Changing a nanobody's side chains against a Flavobacterium OmpA family protein

The target, an OmpA family protein from Flavobacterium sp., or possibly one domain of it: MLRKISILFILICGVELSAQEQISFYFDSNKFELNKKETNKLNQWILTNNNNKIVAIHGFTDEDGTTGFNDTLARKRVDFVYGIVKDQIKIRDDFKTLSFGEKFQQSANKAENRKVTVYY

The starting nanobody (VHH): QVQLQESGGGLVQPGGSLRLSCAASGDISKISAEGWYRQAPGHQRELVAVKDTFFITMYTESVKGRFTISRDNARKMVYLQMNSLKPEDTAVYYCNAQRSKYKHGSFDDYDYWGQGTQVTVSS

Predicted starting complex, target first:
Amino acid sequence: MLRKISILFILICGVELSAQEQISFYFDSNKFELNKKETNKLNQWILTNNNNKIVAIHGFTDEDGTTGFNDTLARKRVDFVYGIVKDQIKIRDDFKTLSFGEKFQQSANKAENRKVTVYY
Amino acid sequence: QVQLQESGGGLVQPGGSLRLSCAASGDISKISAEGWYRQAPGHQRELVAVKDTFFITMYTESVKGRFTISRDNARKMVYLQMNSLKPEDTAVYYCNAQRSKYKHGSFDDYDYWGQGTQVTVSS
Repeated sequence: MLRKISILFILICGVELSAQEQISFYFDSNKFELNKKETNKLNQWILTNNNNKIVAIHGFTDEDGTTGFNDTLARKRVDFVYGIVKDQIKIRDDFKTLSFGEKFQQSANKAENRKVTVYY
Repeated sequence: QVQLQESGGGLVQPGGSLRLSCAASGDISKISAEGWYRQAPGHQRELVAVKDTFFITMYTESVKGRFTISRDNARKMVYLQMNSLKPEDTAVYYCNAQRSKYKHGSFDDYDYWGQGTQVTVSS
């Protein structure tokens, strides 16, 4: 009498576990430099992540102002954050920057759209 | 420089599907991201989807789960698969490519745009 042992393999969908780490830093209206609070946040992140490599930095604005102004502001925000990190954390060889200006509003709260997001 | 040509727009009923295509030509070696934007009458141009040459893919909230951006590197093509279309998706859709020059000693983001393709969702 052969007893069939049913091994239940739960096939979990092949979920890719390579989730990209990210952190955002927020700016005051029309500012391309971080205030002291956000600069301290960035410096603390650097200290705890010096073994990581930065893959990308994205820049954003809220919807206020002209498209031309906001395109420039988003780039300047990226440049500011990059200027702080470039000599303190390794930058990956395929590193990219993107600037969206106001064309990507991710929150109804304007303050949450005035940001730079670092991917690592 | 880079030239972008969209195709695949048209008229479709609500709930329908379309696939937009963007052919890129010229010096594409320094393109760091490709995306789709749209502009409805009376509205500003907005991001729909963007994909960089790394893993980062972003969608505007209103299209998540319905639209998928994808890329064929061999053919230099970017696609936007649009499923479960709604009247609110009616717009001119633009292909976009963005350069980044950081590894050559400067940051210089530069956008290239296609001429757009019309998508109309109505009964």

The site centres on a target strand running from Lys96 to Ser99, flanked by loop aromatics (Phe95, Phe100, Phe104) and a helix bearing Arg75 and Tyr82. The binder meets it with all three CDR loops and part of its framework. All structures and binding effects here come from computed models of the complex, not from measurement. Numbering is sequential along each chain, with no antibody scheme, and residues belong to the binder unless marked as the target's.

1. The first round changes Tyr102 to Met and Phe107 to Val in CDR3. Tyr102 grazes target Tyr82, while Phe107 rests against target Tyr82, Phe95 and Thr97. With these substitutions, the binder is predicted to bind less strongly. Met102 reaches target Phe95, Val107 keeps only target Thr97, and Asp109 stops packing against target Arg75. Either substitution could be responsible.

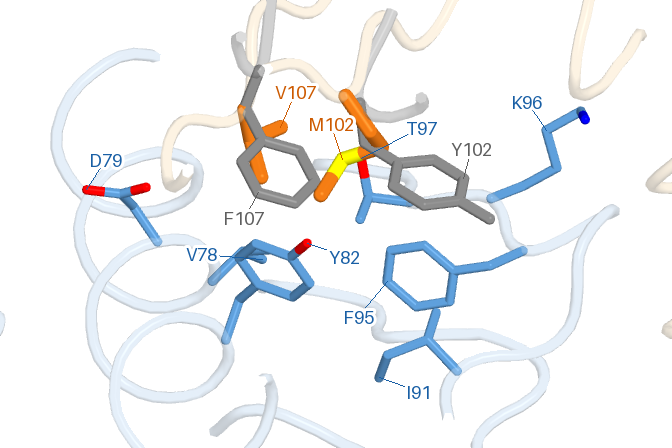
Tyr102 to Met and Phe107 to Val, with old side chains gray, new ones orange, and target residues, including Tyr82, Phe95 and Thr97, blue. These views use one predicted model apiece and draw its polar contacts as dashes; the text counts only contacts that most of the models share.

2. Phe55 to Gly in CDR2 is paired with Tyr102 to Val. Phe55 has no stable target contact, and Tyr102 only brushes target Tyr82. The variant is predicted to lower affinity. Val102 lies against target Tyr82 and Phe95, and Gly55 has no partner, so the contacts do not explain the loss.

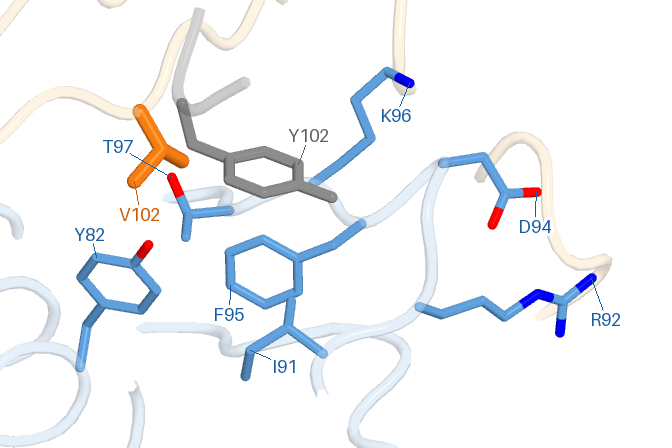
Tyr102 to Val, near target Tyr82, Phe95 and Thr97.

3. Ile31 to Leu alters a CDR1 residue with no lasting target contact. The modelled hold on the target is about the same. Leu31 just reaches target Lys96, apparently too lightly to matter, and the substitution is not kept.

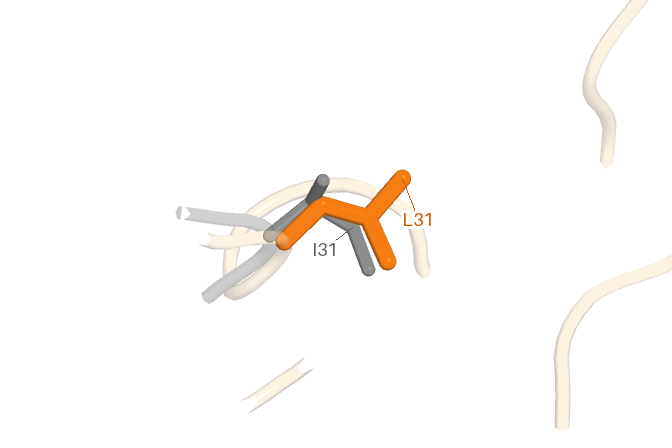
Ile31 to Leu, with no target residue near enough to draw.

4. Lys103 to Asn removes a charge from a CDR3 position that does not steadily touch the target. So changed, the binder is expected to bind less strongly. Asn103 finds no partner either, leaving no direct explanation.

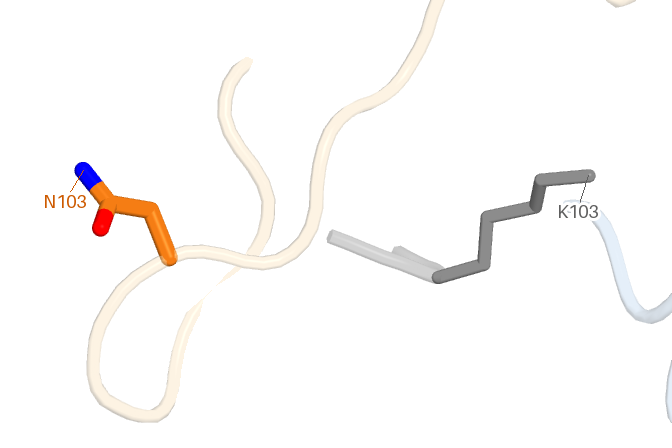
Binder Lys103 to Asn, with the old binder laid onto the new pose and no target residue in range.

5. Ser100 to Met comes with Phe107 to Val. Ser100 hydrogen-bonds to both the backbone and side chain of target Thr97, and Phe107 contacts target Tyr82, Phe95 and Thr97. The pair is predicted to lower affinity sharply, and the binder can no longer be placed reliably. Methionine is longer than serine and lacks its hydroxyl, so it may not fit this close polar contact, though its effect is not isolated.

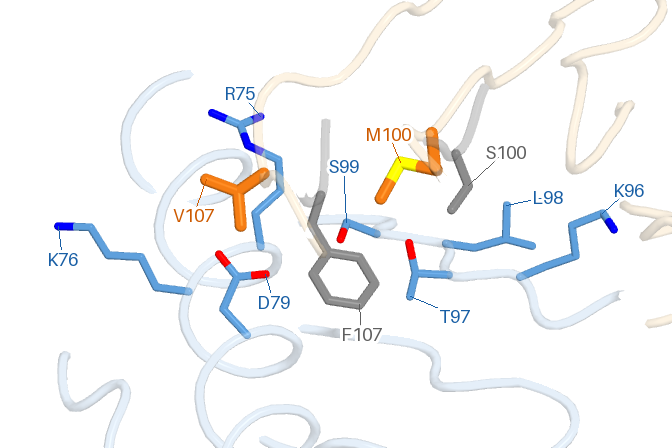
Ser100 to Met and Phe107 to Val, laid onto the earlier pose near target Arg75, Asp79 and Thr97.

6. Tyr59 to Val and Tyr102 to Lys replace residues that lightly touch target Phe104 and Tyr82, respectively. In this variant the computed hold is far weaker. No trustworthy pose emerges, and such faint original contacts do not explain so large a loss.

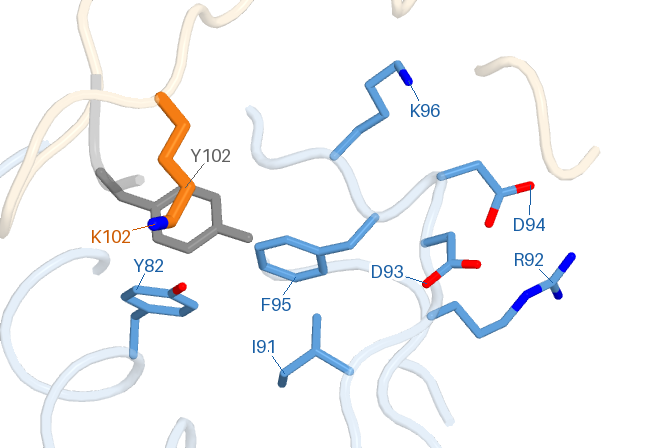
Tyr102 to Lys, near target Tyr82, Arg92 and Phe95.

7. Phe107 to Ala, again made on the starting design, removes the ring lying against target Tyr82, Phe95 and Thr97. The binder is predicted to bind more strongly, and this becomes the running best. Ala107 has no steady contact, and Asp109 loses its hydrogen bond to target Ser99. However, target Asp79 gains a salt bridge from Lys101 and a hydrogen bond from Tyr102, while Thr53 bonds to target Lys96. Removing the ring probably lets CDR3 settle against the helix.

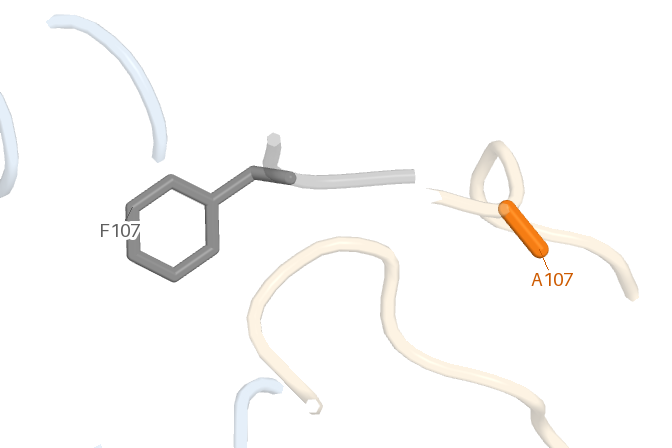
Phe107 to Ala, with the old binder laid onto the new pose and no target residue close enough to show.

8. Ser32 to Gly joins Ser100 to Arg. Ser32 sits against target Lys96, and Ser100 makes its hydrogen bonds to target Thr97. The prediction is a large loss of affinity, with no dependable pose. Both larger replacements for Ser100 have now accompanied a collapse, which suggests little room there, although neither is tested alone.

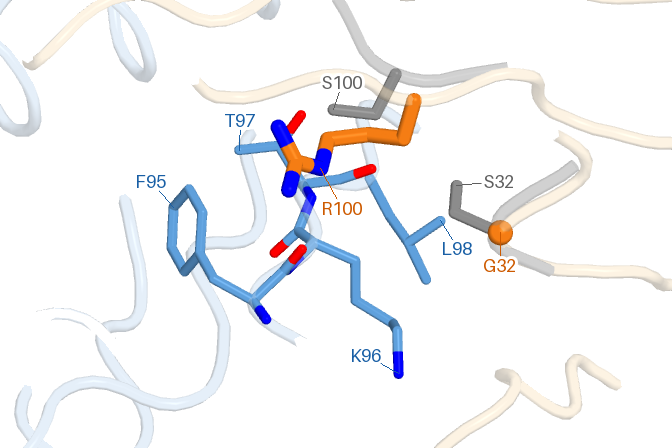
Ser32 to Gly and Ser100 to Arg, laid onto the earlier pose beside target Phe95 through Leu98.

9. Ser32 to Ala is combined with Phe54 to Asp. Ser32 touches target Lys96, and Phe54 leans on target Val55 and Arg92. The modelled hold is stronger, and both substitutions enter the running best. Ala32 stays against target Lys96, while Asp54 has no stable partner. Asp52 gains a hydrogen bond to target His58 and contact with target Leu98, as Thr53 loses its bond to target Lys96. CDR2 may be seating itself better, but neither substitution can take sole credit.

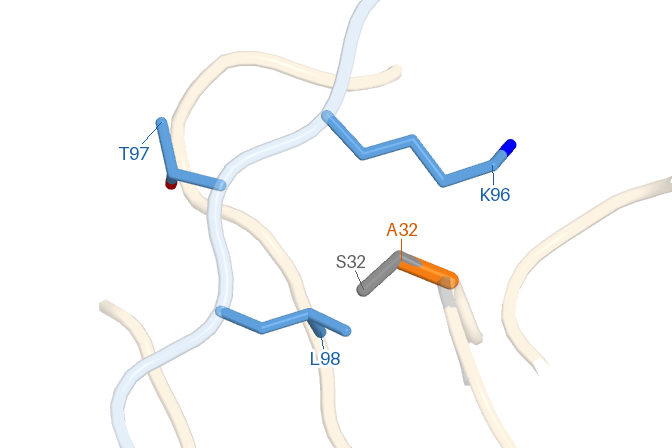
Ser32 to Ala, beside target Lys96, Thr97 and Leu98.

10. Tyr102 to Val is now tried alone. In the running best, Tyr102 hydrogen-bonds to target Asp79 and nestles among target Tyr82, Phe95 and Thr97. With valine, the binder is expected to bind less strongly. Val102 keeps the two aromatic neighbours but loses target Asp79 and Thr97, suggesting that tyrosine's reach and hydroxyl matter.

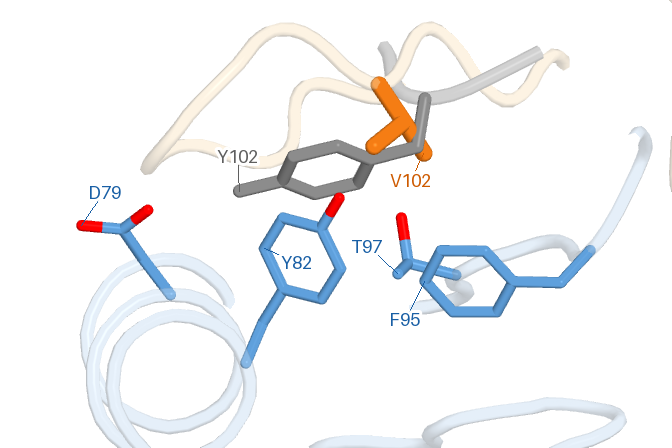
Tyr102 to Val, among target Asp79, Tyr82, Phe95 and Thr97.

11. Asp52 to Glu accompanies Phe55 to Lys. Asp52 bonds to target His58 and touches target Leu98, and Phe55 now rests on target Val55. The variant is predicted to roughly preserve affinity and is not kept. Glu52 retains the hydrogen bond and adds packing against target His58 and Lys96, while Lys55 brings a positive charge near target Arg92. A gain and a repulsion may be cancelling.

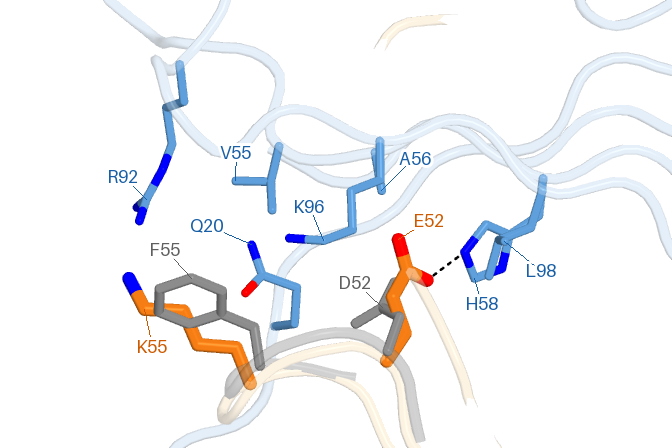
Asp52 to Glu and Phe55 to Lys, near target Val55, His58, Arg92 and Leu98.

12. Asp52 to Glu returns with Lys30 to Ser. Asp52 contacts target His58 and Leu98, whereas Lys30 in CDR1 has no steady partner. The computed hold is stronger, and both substitutions are carried forward. Glu52 keeps the same partners, and Ser30 has none. Thr53 gains a backbone hydrogen bond to target Lys96, Phe55 spreads onto target Ala56 and Tyr119, and binder Lys103 no longer sits near the like charge of target Lys96. The longer acid may let CDR2 shift while still holding the histidine, though losing Lys30 could also contribute.

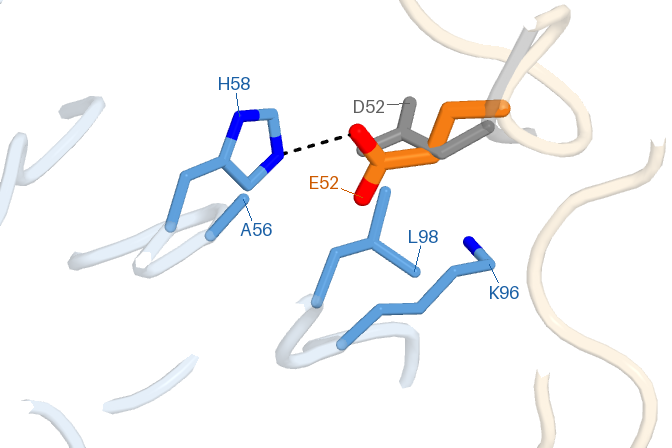
Asp52 to Glu, beside target Ala56, His58, Lys96 and Leu98.

13. Ala32 to Leu and Val50 to Ile enlarge residues that touch target Lys96 and Phe100, respectively. This binder is predicted to bind far less strongly. Both contacts survive and Leu32 adds target Leu98, but Ser100 loses its contact with target Lys96 and its bond to the backbone of target Thr97. The extra bulk plausibly pries CDR3 away from the strand.

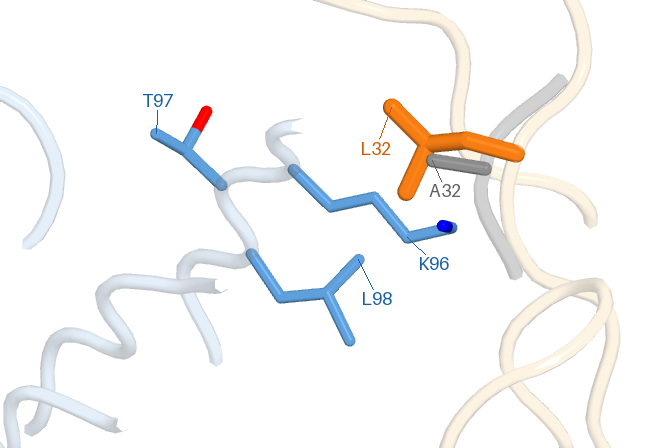
Ala32 to Leu, against target Lys96, Thr97 and Leu98.

14. Phe55 to Thr is paired with Tyr102 to Phe. Phe55 covers target Gln20, Val55, Ala56 and Tyr119, while Tyr102 engages target Asp79, Tyr82, Phe95 and Thr97. The variant is computed to lower affinity. Thr55 keeps only target Val55, and Phe102 preserves the ring's packing but cannot hydrogen-bond to target Asp79. Either loss could account for the decline.

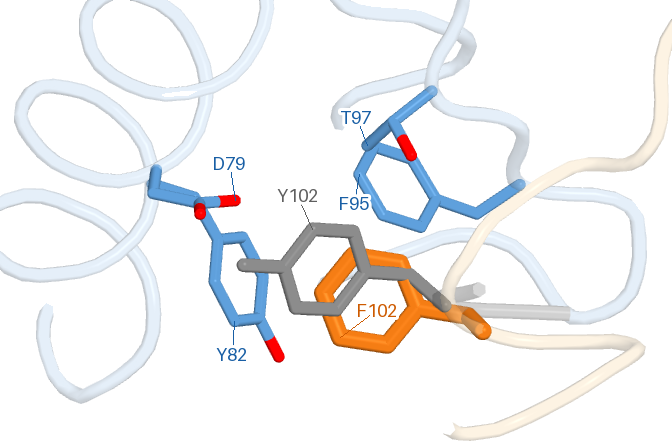
Tyr102 to Phe, among target Asp79, Tyr82, Phe95 and Thr97.

15. Ala33 to Phe comes with Tyr102 to Ser. Ala33 lies against target Leu98, and Tyr102 bonds to target Asp79 beside the aromatic patch. The predicted hold is far weaker, and the pose becomes too uncertain to read contacts from. Crowding at position 33 may compound the loss of the tyrosine ring.

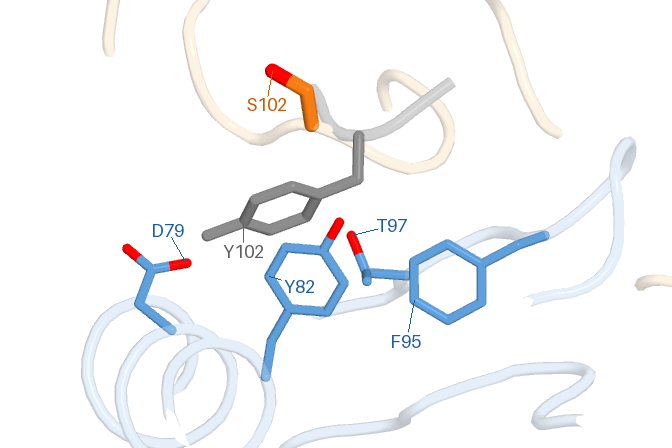
Tyr102 to Ser, with target Asp79, Tyr82, Phe95 and Thr97.

16. Tyr102 to Gln puts a flexible polar chain in place of the ring that meets target Asp79, Tyr82, Phe95 and Thr97. The binder is expected to bind less strongly. Gln102 trades those contacts for a hydrogen bond to the backbone of target Phe95, and Thr53 and Phe55 also lose contacts. The new bond apparently cannot replace what tyrosine supplies.

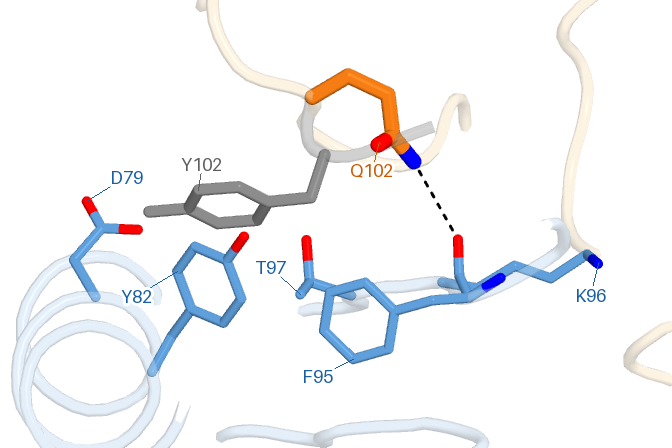
Tyr102 to Gln, near target Asp79, Tyr82 and Phe95.

17. Glu52 to Phe replaces the acid that bonds to target His58 and touches target Leu98. It is predicted to lower affinity greatly. Phe52 contacts target Ala56, His58, Lys96 and Leu98, but the hydrogen bond is gone. Thr53 also loses its backbone bond, Leu47 leaves target Phe100, and Phe55 leaves target Ala56. The rigid ring seems to win its contacts at the expense of the wider interface.

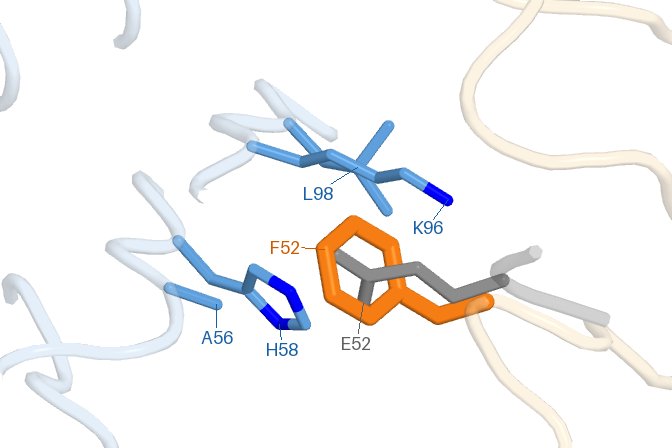
Glu52 to Phe, beside target Ala56, His58, Lys96 and Leu98.

18. Phe55 to Gly is combined with Lys101 to Arg. Phe55 lies across target Gln20, Val55, Ala56 and Tyr119, and Lys101 forms a salt bridge with target Asp79. The modelled hold is weaker. Gly55 has no stable contact. Arg101 keeps the bridge and adds a backbone hydrogen bond to target Thr97, but approaches target Arg75, while Asp111 nears target Asp71. Lost packing and like-charge repulsion are both plausible causes.

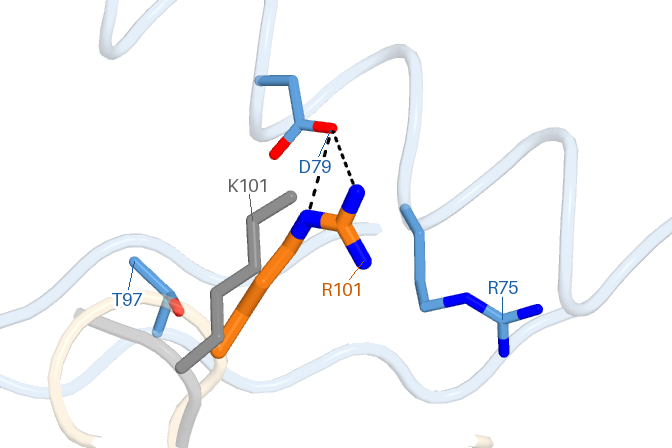
Lys101 to Arg, near target Arg75, Asp79 and Thr97.

The best design overall comes from round 12 and is predicted to bind far more strongly than the start, with a confidently modelled interface. It carries Lys30 to Ser, Ser32 to Ala, Asp52 to Glu, Phe54 to Asp and Phe107 to Ala.

Its sequence: QVQLQESGGGLVQPGGSLRLSCAASGDISSIAAEGWYRQAPGHQRELVAVKETDFITMYTESVKGRFTISRDNARKMVYLQMNSLKPEDTAVYYCNAQRSKYKHGSADDYDYWGQGTQVTVSS

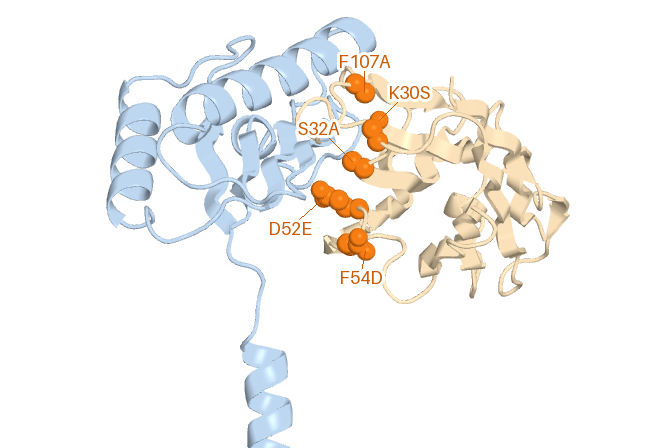
The final complex, with the target pale blue, the binder pale orange, and side chains that differ from the start as orange spheres.

Against this target, the predictions favor small side chains along the central strand: Ala32 on target Lys96, Ala33 on target Leu98, and Ser100 hydrogen-bonded to target Thr97. At the helix, they favor Lys101 and Tyr102 engaging target Asp79, with the tyrosine ring against target Tyr82 and Phe95 and a small alanine at 107. In CDR2, they favor an acid at 52 to bond with target His58 and, less certainly, a phenylalanine at 55 to cover target Val55, Ala56 and Tyr119. Leu47, Val50 and Met58 supply hydrophobic contact around target Phe100 and Phe104 in both the starting and final designs, and Tyr37 and Trp113 lie against target Lys103.

The changes to avoid are a ring at 52, replacement of Tyr102, asparagine at binder position 103, and added bulk at 32, 33, 50 or 100, although the evidence on bulk comes only from paired substitutions. A side chain that adds contacts of its own can still weaken predicted binding if it costs its neighbours theirs.